# A nanobody against an N-acetyltransferase, substitution by substitution

Our target is an N-acetyltransferase, or possibly one domain of it.

Target sequence: MRQIIYNDSERMKCWAAEHYHDAAVDDDSHTLGLEVDNKLICVVLYNGFTRHACSMHIVTDGLKRWADKRFLTAAFAYPFIQLGLNRVTAFVPASNTAALMLDMRLGFQPEGRMIEALEDDDLIVLGMLRRHCKWIDERYRHGR

The site combines a helical stretch, neighbouring strands and loops, and a short helical segment further along the chain. Our binder is a nanobody, numbered sequentially rather than by an antibody scheme.

Starting design: EVQLVESGGGLVQAGGSLRLSCVASGITISNDLMAWYRQPPGNERDWVATIIKDSTYYADSVKGRFTVSRDNAKNTLYLQMNSLEPEDTATYYCWDLKSNIWGQGTLVTVSS

A model of the two together, with the target as the first chain:
Amino acid sequence: MRQIIYNDSERMKCWAAEHYHDAAVDDDSHTLGLEVDNKLICVVLYNGFTRHACSMHIVTDGLKRWADKRFLTAAFAYPFIQLGLNRVTAFVPASNTAALMLDMRLGFQPEGRMIEALEDDDLIVLGMLRRHCKWIDERYRHGR
Amino acid sequence: EVQLVESGGGLVQAGGSLRLSCVASGITISNDLMAWYRQPPGNERDWVATIIKDSTYYADSVKGRFTVSRDNAKNTLYLQMNSLEPEDTATYYCWDLKSNIWGQGTLVTVSS
Repeated sequence: MRQIIYNDSERMKCWAAEHYHDAAVDDDSHTLGLEVDNKLICVVLYNGFTRHACSMHIVTDGLKRWADKRFLTAAFAYPFIQLGLNRVTAFVPASNTAALMLDMRLGFQPEGRMIEALEDDDLIVLGMLRRHCKWIDERYRHGR
Repeated sequence: EVQLVESGGGLVQAGGSLRLSCVASGITISNDLMAWYRQPPGNERDWVATIIKDSTYYADSVKGRFTVSRDNAKNTLYLQMNSLEPEDTATYYCWDLKSNIWGQGTLVTVSS
């Protein structure tokens, strides 16, 4: 049984750090989790908040079963509807083509490349605007 | 200097076909991650297709109708568009990961 976890942020952050040692986990990160049969398979971290935007980081158990419409709707509804943000940003190592492909498929658009932002790698900056987000109801895509 | 230049756009009737080209100069694009995006009139850019080495990936709306390919000898990326629909009307752009360069776009108009 799939269950979305809207709270329990410390458990979510701990799980994310165990599954990706470079995860952008800090004390002020907001979290969304996905459990299947009481076992976490995905955590989404939100941080880097400004008045209108945040960064979004997806950490998984390495399998594709996390990416269904119900969970993706919740993951984008949180920043765009509940928090009312206009934009989410993803940062992906240039060498991580699997993560780049995932973000392109989700609806992120490449915007920039931060040269040598990582050890022996660059960071690709991708963005998604609320008005372009296909995961939320059309009535929430417009407005400021 | 590095440039990507798209061409091959135009007016086509629904059900028709077009082949877009993206010619790179000042950079070699072999094996690079490259993508096609499109911007419908009055809307944001949407992802269309990506090629990484020999692997290709497509948005659901174009899967089975569009094919991305690359000719390394000509330093050119292609998008073959078949069974075109009015909803495919957009300016089409190519993008190269290594250089982070976009082309200037080529307009495709699909009439009913």

Every structure and effect we discuss comes from computation, not measurement.

At the outset, the binder's CDR1 and CDR2 rest on the target helix bearing Thr97 and Met101, while CDR3 reaches target Leu100, Arg113 and Ile124. The framework joins in, with Trp47 against the helix and Glu44 forming a salt bridge to target Arg131.

## Ile52Asp and Leu97Phe

We begin with Ile52Asp in CDR2 and Leu97Phe in CDR3, and predicted affinity is far lower. Originally, binder Ile52 touches target Met101, and binder Leu97 lies against target Leu100 and Ile124. One hydrophobic side chain becomes charged and the other grows, but with no reliable pose we cannot say which matters.

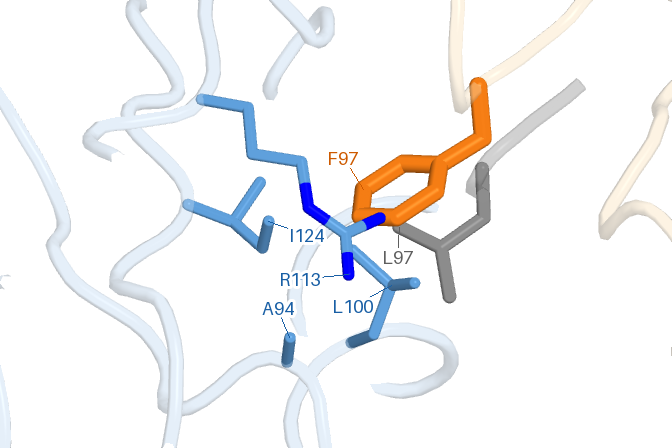
Leu97Phe beside target Ala94, Leu100, Arg113 and Ile124, with the old side chain gray, the new one orange and the target's residues blue. The close-ups each come from a single predicted structure, whose polar contacts are dashed; a bond that most other predictions lack is treated as absent in the text.

## Thr50Leu and Asn100Asp

Thr50Leu in CDR2, with Asn100Asp in CDR3, underperforms the start badly in silico. The threonine normally meets target Met101, and the asparagine target Gly112 and Arg113. Leucine may crowd the helix, though the new pose is too uncertain to tell.

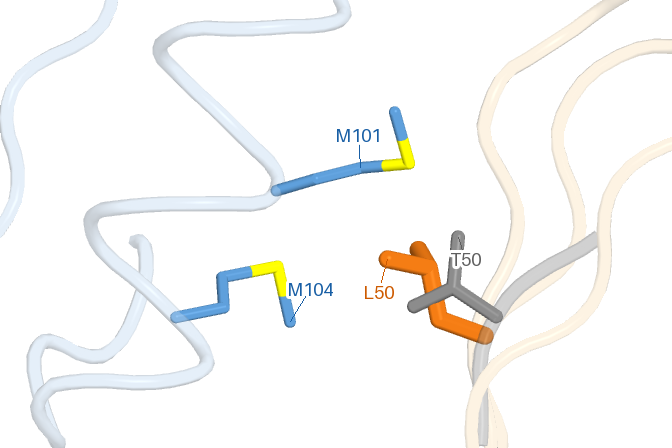
Thr50Leu near target Met101 and Met104.

## Leu33Arg and Leu97Tyr

With Leu33Arg in CDR1 and Leu97Tyr, predicted affinity falls far below the start's. These leucines sit against target Thr97 and against target Leu100 and Ile124, respectively. Polar groups may be costly to bury there, but no dependable pose emerges.

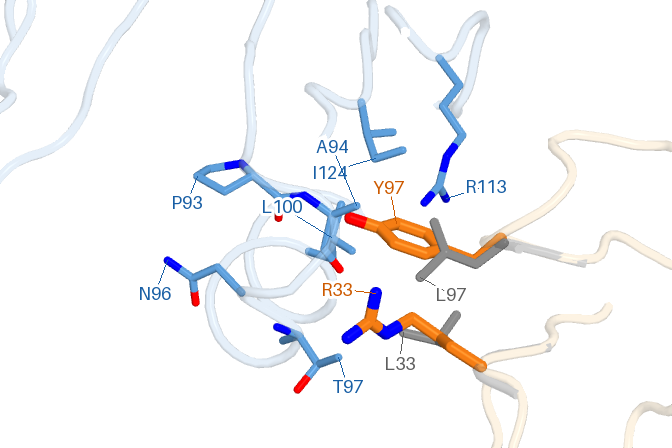
Leu97Tyr and Leu33Arg, laid onto the earlier design's pose, near target Thr97, Leu100, Arg113 and Ile124.

## Ser30Glu, Leu33Phe, Ile52Arg and Asn100Asp

Now take Ser30Glu and Leu33Phe in CDR1, plus Ile52Arg and Asn100Asp. This variant outperforms the start in silico, and we carry all four forward.

Where leucine reaches only target Thr97, the binder's Phe33 also covers Leu100, Met101 and Met104, a hydrophobic helix face suited to a flat ring. Binder Arg52 gives up target Met101 and hydrogen-bonds to target Thr97. Binder Asp100 stays against target Arg113, and position 30 makes no lasting contact either way. The ring is a plausible contributor, but nothing here isolates it.

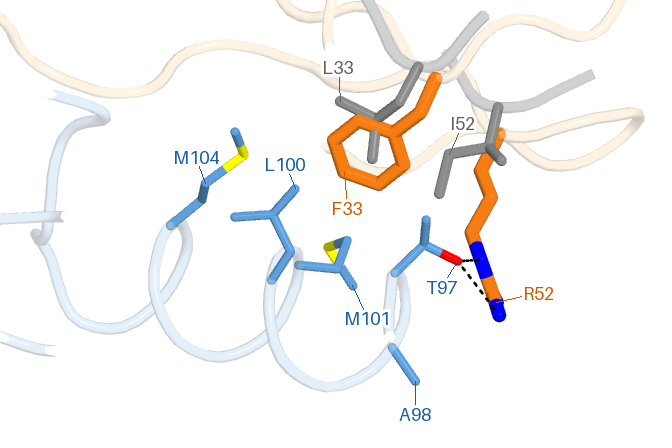
Leu33Phe and Ile52Arg with target Thr97, Ala98, Leu100, Met101 and Met104.

## Phe33Leu, Ala35Pro, Thr50Asp and Tyr57Leu

Combining Phe33Leu and Ala35Pro in CDR1 with Thr50Asp and Tyr57Leu in CDR2 gives much lower predicted affinity than the best design so far. All four original residues touch target Met101 or Met104. Removing rings and adding charge probably suit those methionines poorly, although the model cannot place this variant securely.

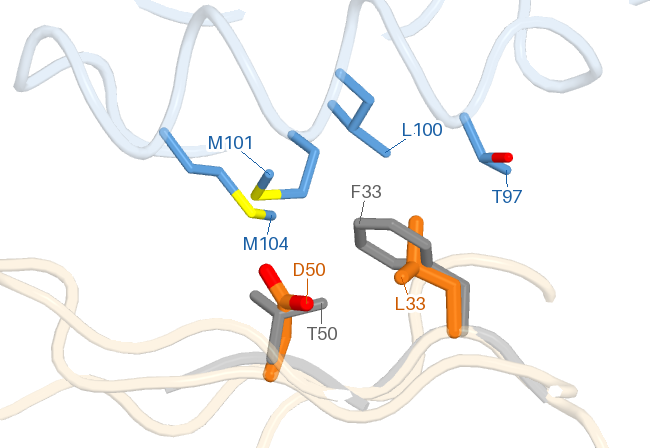
Phe33Leu and Thr50Asp, laid onto the earlier design's pose, by target Thr97, Leu100, Met101 and Met104.

## Asn31Asp and Asp100Pro

For Asn31Asp in CDR1 with Asp100Pro, predicted affinity is higher, so both stay. Binder position 31 has no steady contact before or after, and proline leans on target Arg113 as aspartate does. Framework Trp102 picks up target Gln109. Proline might steady CDR3, but these contacts explain little.

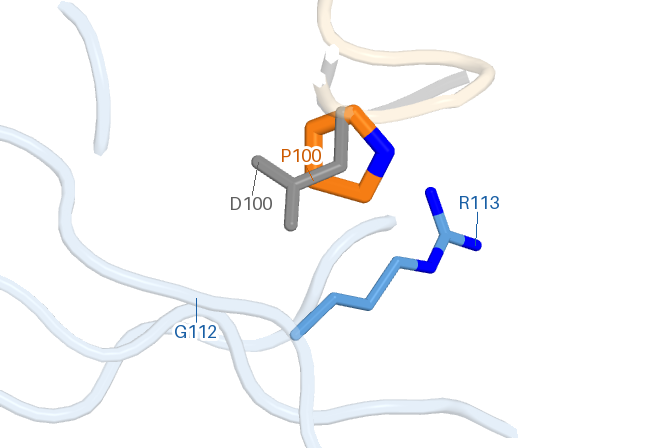
Asp100Pro next to target Gly112 and Arg113.

## Tyr57Gln and Pro100Leu

Tyr57Gln with Pro100Leu underperforms the new best by a wide margin in silico. Yet binder position 57 still touches target Met101, and position 100 still touches target Arg113. Glutamine may be a poorer partner for methionine than a ring is; the contacts alone don't account for the drop.

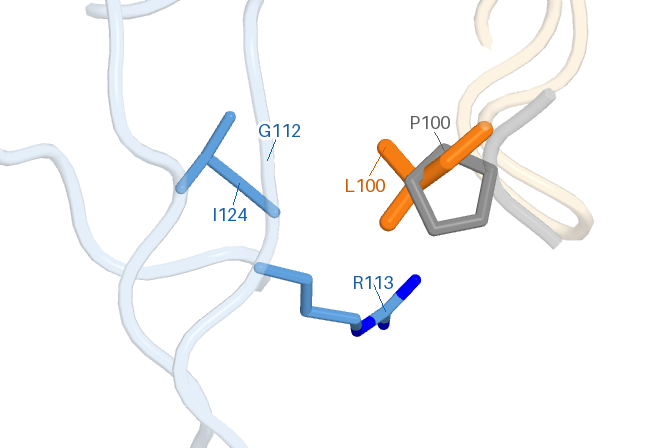
Pro100Leu near target Gly112, Arg113 and Ile124.

## Phe33Ile and Leu97Ala

Next come Phe33Ile and Leu97Ala, for which predicted affinity is lower. Of the helix face that phenylalanine covers, isoleucine keeps only target Leu100. Alanine preserves the backbone hydrogen bond to target Arg113 but cannot reach target Leu100 or Ile124. Both changes shrink the hydrophobic contact, which probably explains the loss.

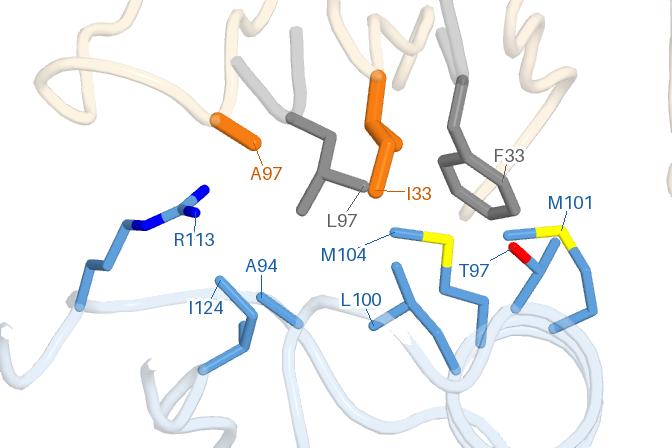
Phe33Ile and Leu97Ala facing target Thr97, Leu100, Met101, Met104, Arg113 and Ile124.

## Phe33Trp, Ala35Gly, Arg52Leu and Leu97Thr

The set Phe33Trp, Ala35Gly, Arg52Leu and Leu97Thr underperforms heavily in silico, without a trustworthy pose. Leucine cannot make arginine's side-chain hydrogen bond to target Thr97, glycine lacks the methyl that meets target Met104, and threonine offers target Ile124 less hydrophobic surface. Amid all that, we cannot judge the larger ring.

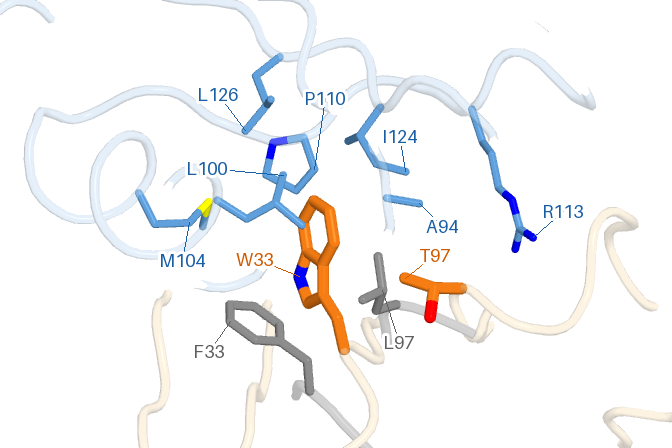
Phe33Trp and Leu97Thr among target Ala94, Leu100, Met104, Pro110, Arg113, Ile124 and Leu126.

## Phe33Val, Tyr57Phe, Leu97Asn and Pro100Gln

When we make Phe33Val, Tyr57Phe, Leu97Asn and Pro100Gln together, predicted affinity is far lower and the pose unresolved. Valine is probably too short to span the helix face, and asparagine puts a polar amide where leucine meets target Leu100 and Ile124. The other changes, beside target Met101 and Arg113, cannot be assessed separately.

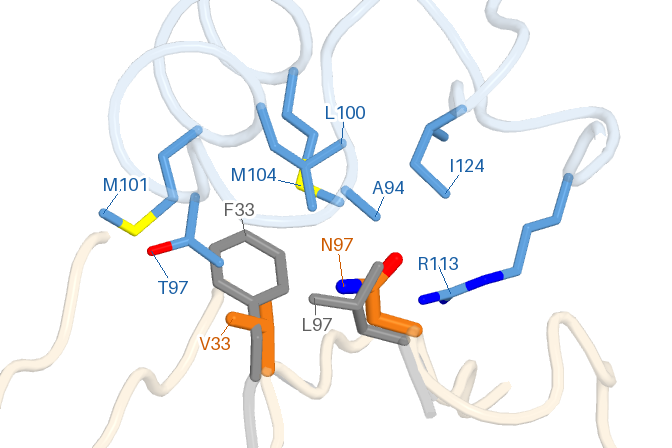
Leu97Asn and Phe33Val near target Thr97, Leu100, Met101, Met104 and Ile124.

## Phe33Val, Thr56Pro, Leu97Arg and Pro100Asp

Phe33Val, Thr56Pro in CDR2, Leu97Arg and Pro100Asp yield a variant that greatly underperforms in silico. Binder Thr56 has no regular target contact to lose. The ring is gone again, and arginine brings positive charge to a hydrophobic spot beside target Arg113. Either could hurt, though there is no credible pose to inspect.

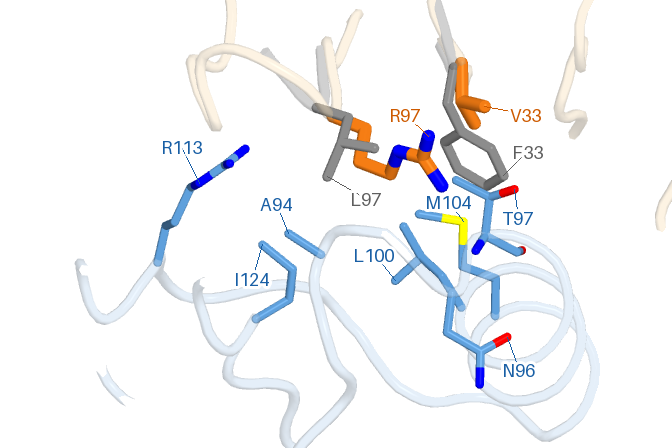
Leu97Arg and Phe33Val, laid onto the earlier design's pose, near target Thr97, Leu100, Met104, Arg113 and Ile124.

## Phe33Ile and Leu97Phe

Pair Phe33Ile with Leu97Phe, and predicted affinity is much lower. Isoleucine again holds only target Leu100. The new ring adds target Met104 and Pro110 to leucine's contacts, but binder Ala35 and Tyr37 lose Met104, and Tyr37 loses its hydrogen bond to the backbone of target Phe108.

Notice that the same isoleucine fares less badly with alanine at binder position 97. That suggests the ring there disturbs its neighbours.

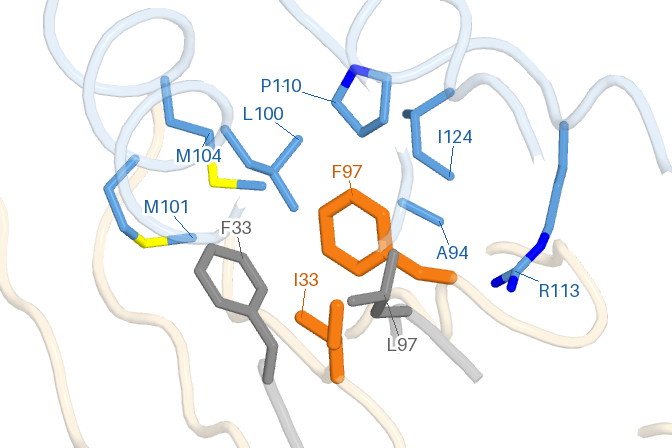
Leu97Phe and Phe33Ile with target Leu100, Met101, Met104, Pro110, Arg113 and Ile124.

## Phe33Leu, Ala35Val, Tyr57Trp and Leu97His

In silico, Phe33Leu, Ala35Val, Tyr57Trp and Leu97His together underperform the best design so far. Valine keeps target Met104, and tryptophan adds target Thr97 to Met101. However, the leucine retains only target Leu100, and histidine only the backbone bond to target Arg113. Framework Asp46 also loses its hydrogen bond to target His132. The losses apparently outweigh the gains.

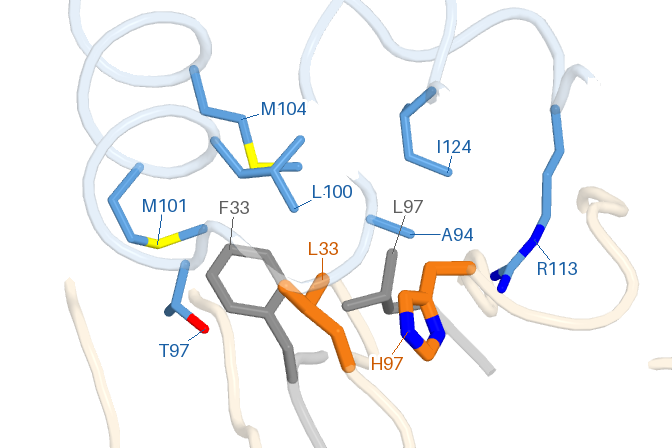
Phe33Leu and Leu97His by target Thr97, Leu100, Met101, Met104, Arg113 and Ile124.

## Phe33Tyr, Ala35Thr, Arg52Glu and Tyr57Arg

With Phe33Tyr, Ala35Thr, Arg52Glu and Tyr57Arg, predicted affinity is essentially unchanged, and we keep the existing design. Tyrosine covers the same helix face as phenylalanine, threonine still meets target Met104, and arginine still meets target Met101. Glutamate hydrogen-bonds to target Thr97 despite the charge reversal, hinting that binder position 52 needs no particular charge.

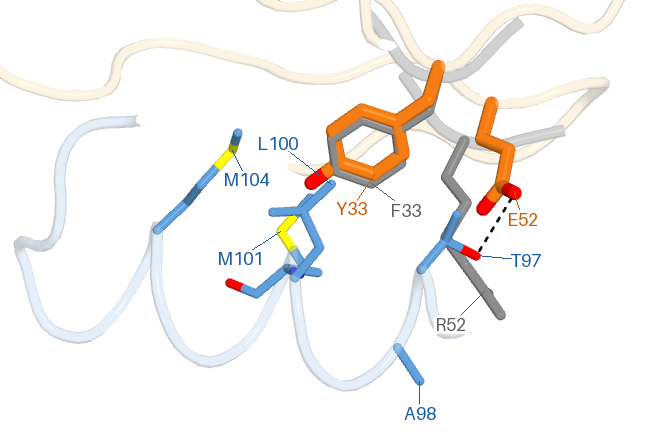
Phe33Tyr and Arg52Glu beside target Thr97, Ala98, Leu100, Met101 and Met104.

## Arg52Asp and Pro100Gly

Arg52Asp with Pro100Gly outperforms the best design so far in silico, and both are carried forward. Aspartate keeps the hydrogen bond to target Thr97 while shedding arginine's packing on Thr97 and Ala98. Glycine lets go of target Arg113.

Lost contacts don't explain a gain; perhaps a shorter hydrogen-bonding partner or a freer loop fits better. Remember that aspartate at binder position 52 also appears in our first variant, so its company evidently matters.

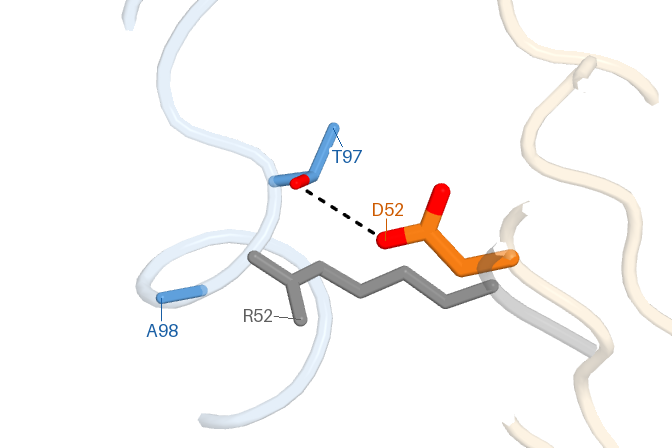
Arg52Asp next to target Thr97 and Ala98.

## Phe33Leu and Ser99Pro

Predicted affinity is lower for Phe33Leu with Ser99Pro in CDR3. Leucine holds target Thr97 and Leu100 but misses both methionines. Serine only grazes target Arg113, and proline makes no steady contact, although binder Lys98 gains a backbone hydrogen bond there. The uncovered methionines seem the likelier cause, but proline could also strain the loop.

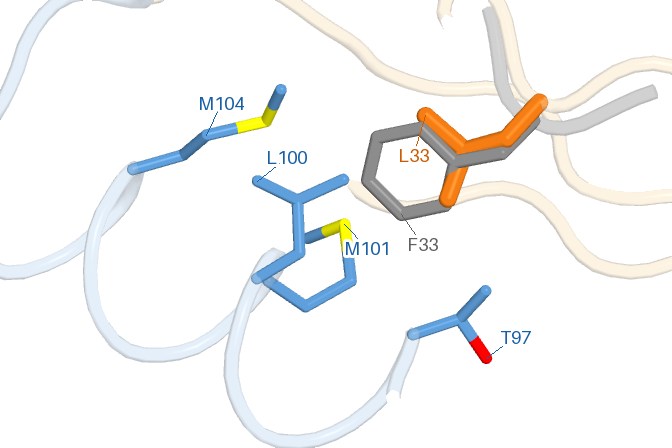
Phe33Leu facing target Thr97, Leu100, Met101 and Met104.

## Phe33Met and Leu97Ile

Phe33Met together with Leu97Ile underperforms in silico. Methionine follows much of the ring's footprint but misses target Met104. Isoleucine keeps target Leu100 and the backbone bond to Arg113, yet loses target Ala94 and Ile124, which leucine reaches in the best design so far. Shape, then, appears to matter as well as hydrophobicity.

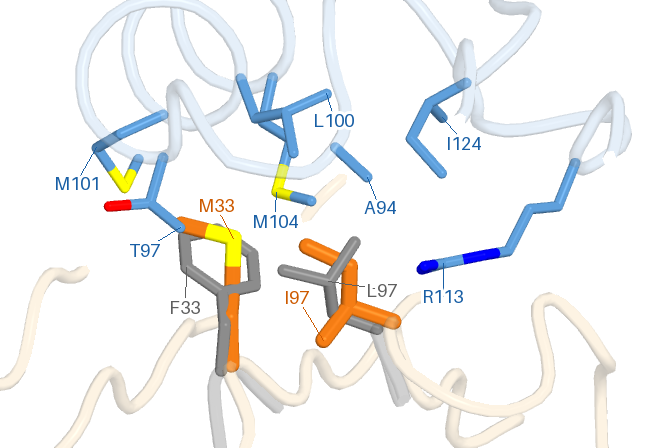
Leu97Ile and Phe33Met with target Ala94, Thr97, Leu100, Met101, Met104, Arg113 and Ile124.

## The resulting design

The overall best carries Ser30Glu, Asn31Asp, Leu33Phe, Ile52Asp and Asn100Gly. Its predicted affinity is far higher than the start's, and its interface is modelled with confidence.

Final design: EVQLVESGGGLVQAGGSLRLSCVASGITIEDDFMAWYRQPPGNERDWVATIDKDSTYYADSVKGRFTVSRDNAKNTLYLQMNSLEPEDTATYYCWDLKSGIWGQGTLVTVSS

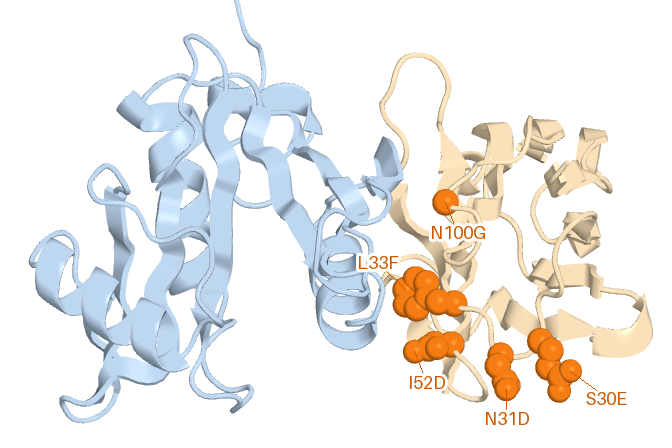
The whole final complex, target pale blue and binder pale orange, with side chains that differ from the start as orange spheres.

## What this target wants

Substitutions always come in groups here, so we are reading patterns. The predictions favor phenylalanine, or perhaps tyrosine, at binder position 33, spanning target Thr97, Leu100, Met101 and Met104. They favor leucine at binder position 97, against target Ala94, Leu100 and Ile124, with its backbone bonded to target Arg113. Binder position 52 suits a hydrogen-bonding partner for target Thr97, while position 100 needs no steady contact.

Around these, the favored design keeps small Ala35 and Thr50, and aromatic Tyr37, Trp47, Tyr57, Trp95 and Trp102, over the target's methionines and Pro110. Its Glu44, Arg45 and Asp46 supply polar links to target Arg131 and His132. These framework residues and Trp95 are never varied, so their role is inferred from contacts alone.

What the predictions disfavor is giving up the ring at binder position 33, or replacing the binder's Leu97 with anything smaller, bulkier, more polar or differently branched.